# Substitutions in a nanobody against a Fibrobacter conserved domain protein

The target was a conserved domain protein from Fibrobacter, possibly a single domain of it: MAFVSIGQKYGFVSAGDVFRKRLADAHAETQKVRDELNKAEAEKLETARALFKDGVPLETLILRFNLTKDQIIP

The starting nanobody, numbered sequentially along its chain, was: EVQLVESGGGLVQPGRSLTLSCAASGFTVSRNFMGWYRQAPGKQRELVAAIFREFIFYADSVKGRFTISRDNAKNSIYLQMNSLRPEDTALYYCAAHLRIRGRRETYWGQGTQVTVSS

The predicted pose of the binder on its target:
Amino acid sequence: MAFVSIGQKYGFVSAGDVFRKRLADAHAETQKVRDELNKAEAEKLETARALFKDGVPLETLILRFNLTKDQIIP
Amino acid sequence: EVQLVESGGGLVQPGRSLTLSCAASGFTVSRNFMGWYRQAPGKQRELVAAIFREFIFYADSVKGRFTISRDNAKNSIYLQMNSLRPEDTALYYCAAHLRIRGRRETYWGQGTQVTVSS
Repeated sequence: MAFVSIGQKYGFVSAGDVFRKRLADAHAETQKVRDELNKAEAEKLETARALFKDGVPLETLILRFNLTKDQIIP
Repeated sequence: EVQLVESGGGLVQPGRSLTLSCAASGFTVSRNFMGWYRQAPGKQRELVAAIFREFIFYADSVKGRFTISRDNAKNSIYLQMNSLRPEDTALYYCAAHLRIRGRRETYWGQGTQVTVSS
């Protein structure tokens, strides 16, 4: 009883608090990586569509960008 | 402000080589689509070569003769043109496809003339 109250008073962190912070940090980093990946995929798609308009063969874009026909020509 | 400045054009004899340079400012060449386009008199502009991240493309008419490259430290791209032919004569443009303030636009340099003639 008293040592829990003392820990709160003097800023003790429990093993559970350390674990919760580490988990929250991992989730935030995961979300950052997902956002960066989504941005990179969007840029790849926009680039492939621009290259198609500029005369790059569709099959080249499908193969080199790992995209589908419908993604390039929606 | 985005700028693209081409250089290296000139008059050369068939079979000779030229290197075109494009210095970019206002964005990073390593992260963005960069390309070389050319336009001969009376013709539509055509894509010659492009570089985007690790992907490189060449038009069939220049494969094996032209090489696009990127120097991230100088924020520049290059076009090495070997075995030049009269049909390579054109105004050569450096271009970038960018998204600036939510708008996707193509930015062009002023062009550098390449003339291949006997």

All structures and binding outcomes described here were computational predictions, and none was measured in an experiment.

1. The substitution p.Phe55Trp enlarged a ring in the binder's CDR2 loop that rested against the target's Arg64. The modelled interaction got weaker, so the starting design remained the parent sequence, on which subsequent variants were built. The variant could not be placed reliably on the target, leaving crowding by the larger ring as only a possible reason.

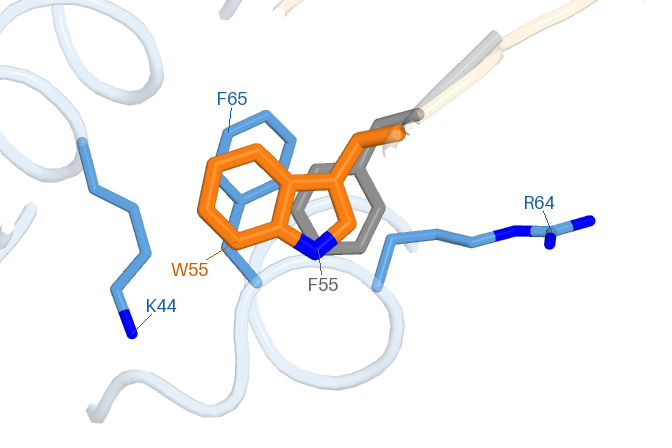
Close-up of p.Phe55Trp, with the old side chain gray, the new one orange, and target Lys44, Arg64 and Phe65 blue. These views use one predicted model apiece and draw its polar contacts as dashes; a bond that most other predictions lack is treated as absent in the text.

2. With p.Phe55Asn, the same ring beside target Arg64 became a small polar amide. This was predicted to be harmful. No dependable binding geometry emerged, but asparagine may have offered too little nonpolar surface to the hydrocarbon stem of the arginine.

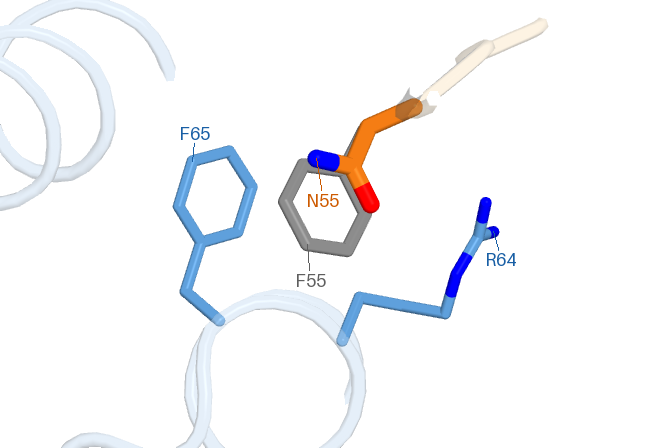
The p.Phe55Asn substitution, overlaid on the parent's pose, near target Arg64 and Phe65.

3. The variant p.Phe52Asn/p.Ile56Asp/p.Phe57Asn made three CDR2 residues polar. Phe52 had contacted target Lys44, Thr47 and Phe65, Ile56 had grazed target Arg64, and Phe57 had covered target Val56 and Pro57. The result was a poorer predicted binder with an uncertain placement. Lost hydrophobic packing was a plausible cause, although no single substitution could be blamed.

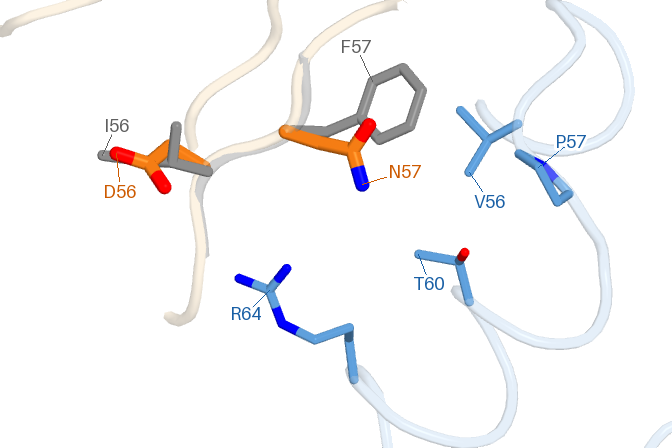
Overlay of p.Ile56Asp/p.Phe57Asn on the parent's pose, with target Val56, Pro57, Thr60 and Arg64.

4. In CDR3, p.Arg104Ile replaced an arginine that lay against target Glu46 and formed a salt bridge with it. The change was computed to be unfavorable. The new contacts were unresolved, but isoleucine cannot pair with a carboxylate, so the missing charge may have mattered.

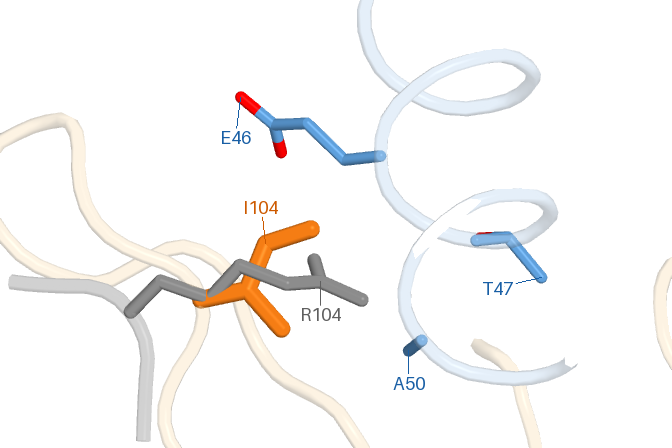
The p.Arg104Ile substitution, superimposed on the parent's pose, beside target Glu46, Thr47 and Ala50.

5. The substitution p.Phe57Val exchanged the ring over target Val56 and Pro57 for a short, branched side chain. A predicted loss followed, and the model settled on no clear orientation. Valine kept the position hydrophobic but perhaps lacked the reach to meet this target loop.

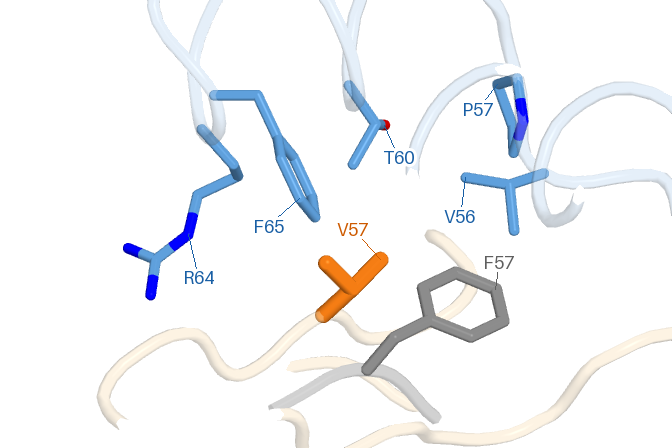
Close-up of p.Phe57Val with target Val56, Pro57, Thr60, Arg64 and Phe65.

6. In p.Phe55Tyr/p.His97Phe/p.Arg104Lys, the replaced residues had touched target Arg64, Ala50 and Glu46, respectively. The modelled interaction weakened, and no trustworthy complex was obtained. Keeping two rings and a positive charge was not enough, which suggested that exact shape mattered at one or more of these positions.

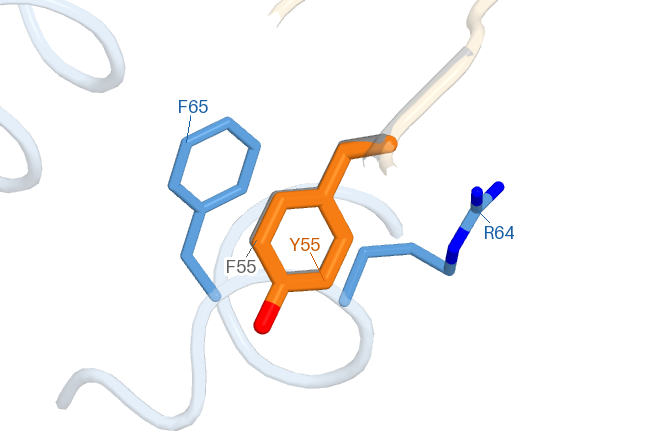
Overlay of p.Phe55Tyr on the parent's pose, with target Arg64 and Phe65.

7. The variant p.Arg31Ile/p.Phe57Gln/p.Arg99Lys altered all three CDRs. Arg31 had sat near the like charge of target Lys39, Phe57 against target Val56 and Pro57, and Arg99 in a salt bridge with target Glu46. The combination was predicted to be harmful. Its contacts could not be assigned, but any relief of repulsion may have been outweighed by poorer packing or charge pairing.

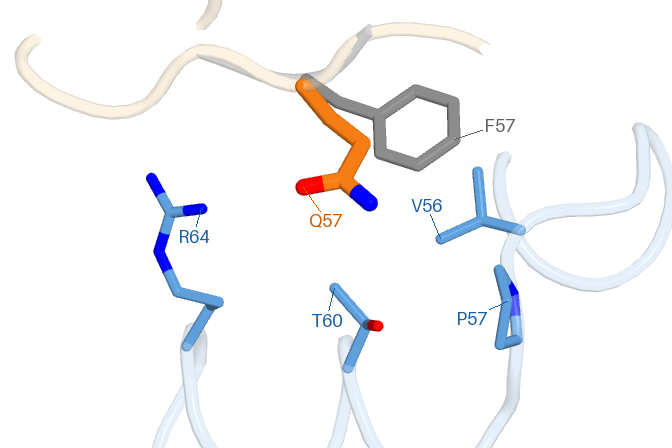
The p.Phe57Gln substitution, laid onto the parent's pose, near target Val56, Pro57, Thr60 and Arg64.

8. With p.Phe52Ser/p.Phe57Tyr/p.Arg104Gly, the ring on target Lys44, Thr47 and Phe65 became a serine, the ring on target Val56 and Pro57 acquired a hydroxyl, and an arginine paired with target Glu46 became glycine. This was a poorer predicted binder, with no well-defined binding mode. Removing two large contacting side chains was a likely reason, and the tyrosine's own effect stayed unknown.

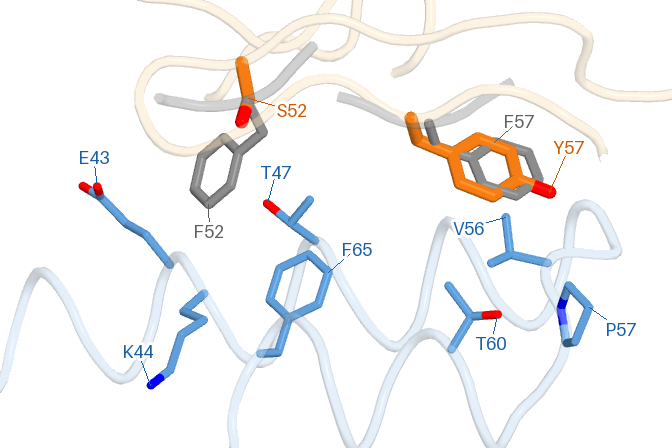
Close-up of p.Phe52Ser/p.Phe57Tyr with target residues including Lys44, Thr47, Val56, Pro57 and Phe65.

9. The single substitution p.Phe52Leu put an aliphatic side chain where the ring had met target Lys44, Thr47 and Phe65. It was computed to be unfavorable. Although the complex was too uncertain to interpret, the outcome suggested that this site preferred a broad, flat ring to a smaller hydrophobic group.

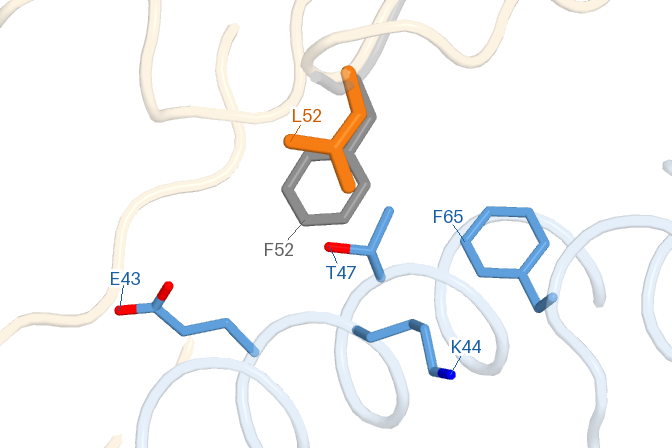
Overlay of p.Phe52Leu on the parent's pose, with target Glu43, Lys44, Thr47 and Phe65.

10. The variant p.Phe33Tyr/p.Phe55Thr/p.His97Met changed the CDR1 ring on target Thr47 and Leu51, along with the residues touching target Arg64 and Ala50. The modelled interaction got weaker, and the binder's position became doubtful. Hydroxyl groups at two formerly nonpolar contacts may have been costly, but the three effects could not be separated.

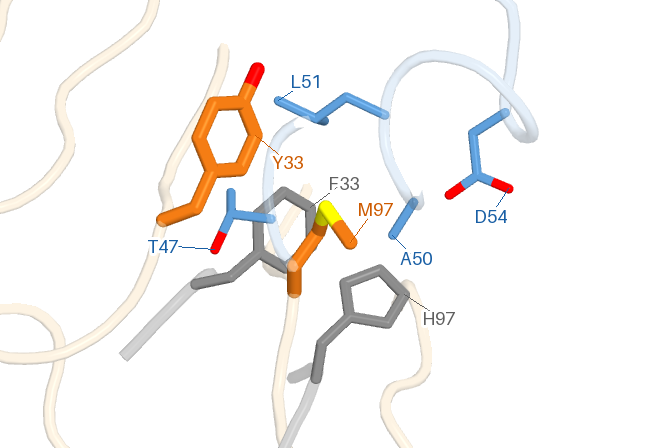
Close-up of p.Phe33Tyr/p.His97Met with target Thr47, Ala50, Leu51 and Asp54.

11. The substitution p.Arg101Gly removed a CDR3 side chain that had no consistent contact with the target. It was predicted to be harmless but offered no clear gain, so the starting design was still the parent sequence. Glycine likewise made no lasting contact, as would fit a position outside the interface.

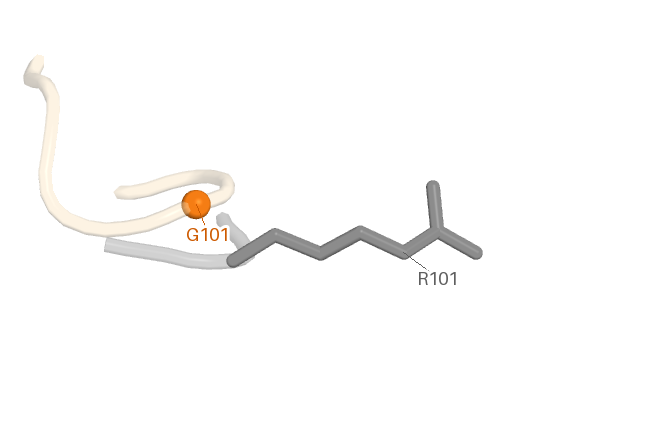
Close-up of p.Arg101Gly, with no target residue near enough to be drawn.

12. In p.Phe33Met, a flexible thioether side chain replaced the ring against target Thr47 and Leu51. The predicted gain was large, and this variant became the parent sequence. Met33 touched the same two residues, so the contacts alone did not explain the gain. Methionine may have adapted to the helix surface more easily than a rigid ring.

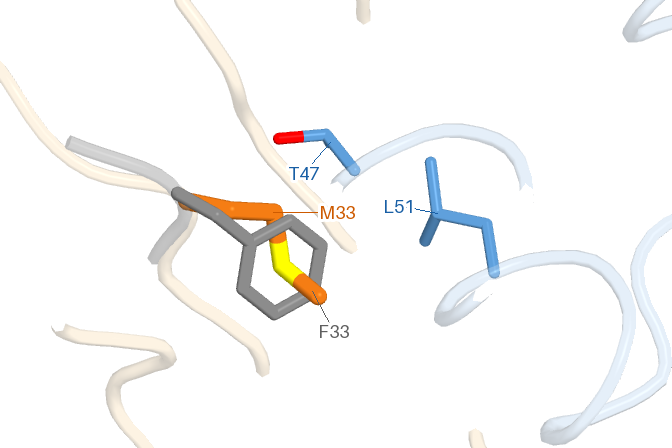
Close-up of p.Phe33Met with target Thr47 and Leu51.

13. The substitution p.His97Met changed a CDR3 histidine that, in this parent, only brushed target Ala50 and Asp54. The modelled interaction got stronger, and Met97 joined Met33 in the parent sequence. The new side chain lay against target Thr47 and Ala50, whose methyl groups probably suited a flexible, nonpolar partner. The same substitution had appeared in variant 10, showing that an unfavorable combination can contain a change that helps in another setting.

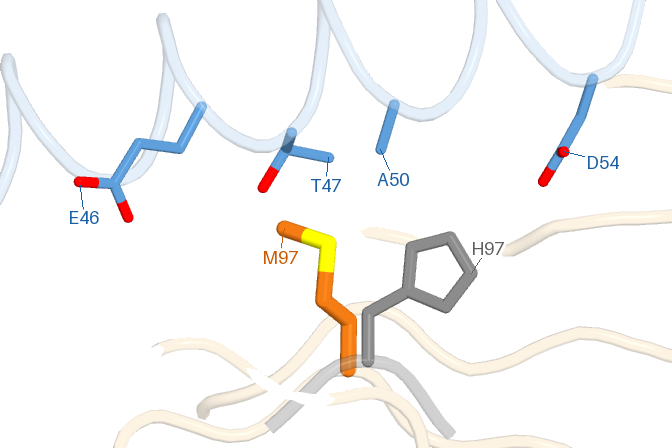
Close-up of p.His97Met with target Glu46, Thr47, Ala50 and Asp54.

14. The variant p.Phe52Leu/p.Phe55Leu/p.Phe57Asp replaced three CDR2 rings. Phe52 had contacted target Lys44, Thr47 and Phe65; Phe55 by now reached target Leu51, Thr60, Arg64 and Phe65; and Phe57 still covered target Val56 and Pro57. It was a far poorer predicted binder and was not kept. No reliable arrangement was found, but Leu52 had already been unfavorable alone, and a charged aspartate probably suited the nonpolar target loop badly.

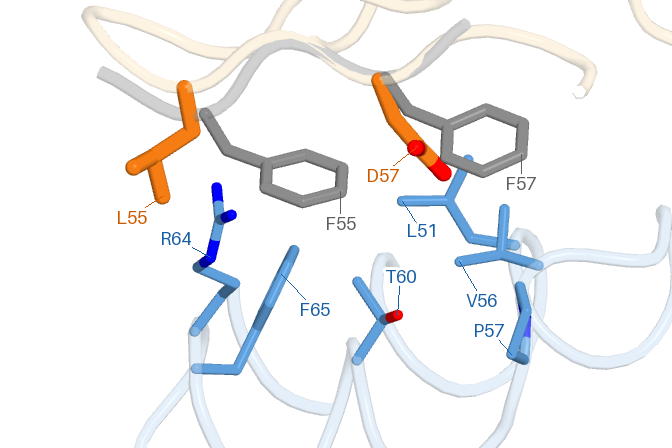
Overlay of p.Phe55Leu/p.Phe57Asp on the parent's pose, with target Leu51, Val56, Pro57, Thr60, Arg64 and Phe65.

15. With p.Phe55Ile/p.Phe57Ile/p.Met97Gly, isoleucines replaced the ring on target Leu51, Thr60, Arg64 and Phe65 and the ring on target Val56 and Pro57, while the side chain on target Thr47 and Ala50 was removed. The set was predicted to be helpful, and all three entered the parent sequence. Ile55 touched target Arg64 and Phe65, Ile57 touched target Val56, and Gly97 had no stable partner. Elsewhere, binder Arg53 gained packing against target Ala40, and binder Ile56 formed a backbone hydrogen bond to target Arg64. Binder Met33 and Leu47 lost contact with target Leu51 and Asp54, respectively. The smaller side chains may together have let CDR2 settle more closely.

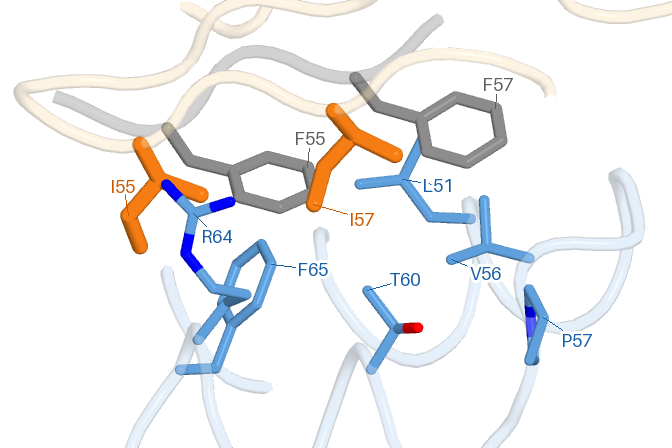
Close-up of p.Phe55Ile/p.Phe57Ile with target Leu51, Val56, Pro57, Thr60, Arg64 and Phe65.

16. The substitution p.Ile55Phe returned a ring to the position touching target Arg64 and Phe65. The modelled interaction became much weaker, and Ile55 stayed. Phe55 kept both contacts and added target Lys44, while binder Ile57 reached target Phe65. However, binder Phe52 lost target Phe65, and binder Arg53 lost its packing on target Ala40 and its salt bridge with target Glu43. The ring apparently gained contacts at its neighbors' expense, and this single reversal supported Ile55 as an important part of variant 15.

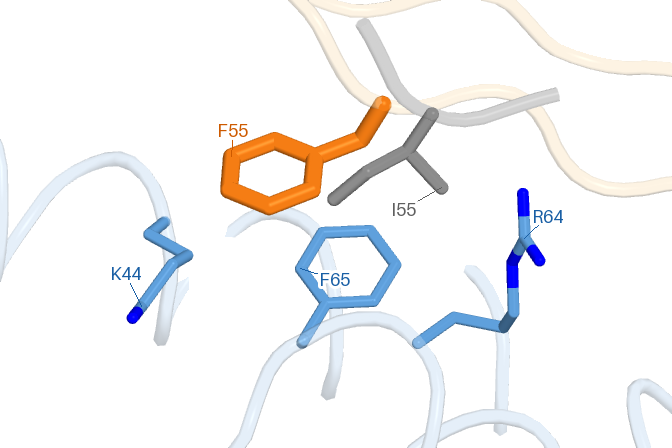
Close-up of p.Ile55Phe with target Lys44, Arg64 and Phe65.

The best design overall was variant 15, carrying p.Phe33Met/p.Phe55Ile/p.Phe57Ile/p.His97Gly relative to the start. It was a far better predicted binder than the starting nanobody, although its interface was modelled with only moderate confidence. Its sequence was: EVQLVESGGGLVQPGRSLTLSCAASGFTVSRNMMGWYRQAPGKQRELVAAIFREIIIYADSVKGRFTISRDNAKNSIYLQMNSLRPEDTALYYCAAGLRIRGRRETYWGQGTQVTVSS

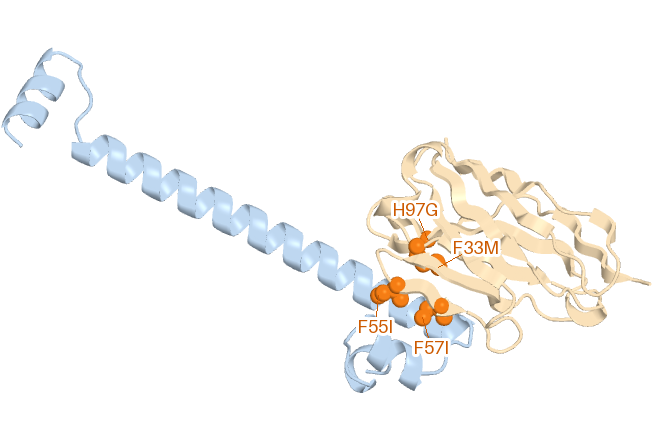
The whole final complex, with the target pale blue, the binder pale orange, and side chains that differ from the start as orange spheres.

Against this target, the predictions favored a hydrophobic center with closely matched side-chain sizes. In the binder, this meant a flexible methionine at 33 against target Thr47, a phenylalanine at 52 against target Lys44, Thr47 and Phe65, and a compact isoleucine at 55 against target Arg64 and Phe65. Isoleucine at 57, on target Val56, was supported only as part of a combination. Position 97 seemed to depend on context, since methionine helped but the best design carried glycine.

Around this center, the favored model kept polar partners for the target's acidic residues: binder Arg53 for Glu43, binder Arg99 and Arg104 for Glu46, and framework Tyr37 for Asp54. Of these, only Arg104 was varied alone, and Tyr37 and Arg53 were never changed. The predictions argued against shrinking Phe52, placing a bulky ring or a small polar residue at 55, shortening 57 to valine, or replacing Arg104 with a nonpolar residue. Polar residues at 57 also looked risky, though they appeared only alongside other substitutions.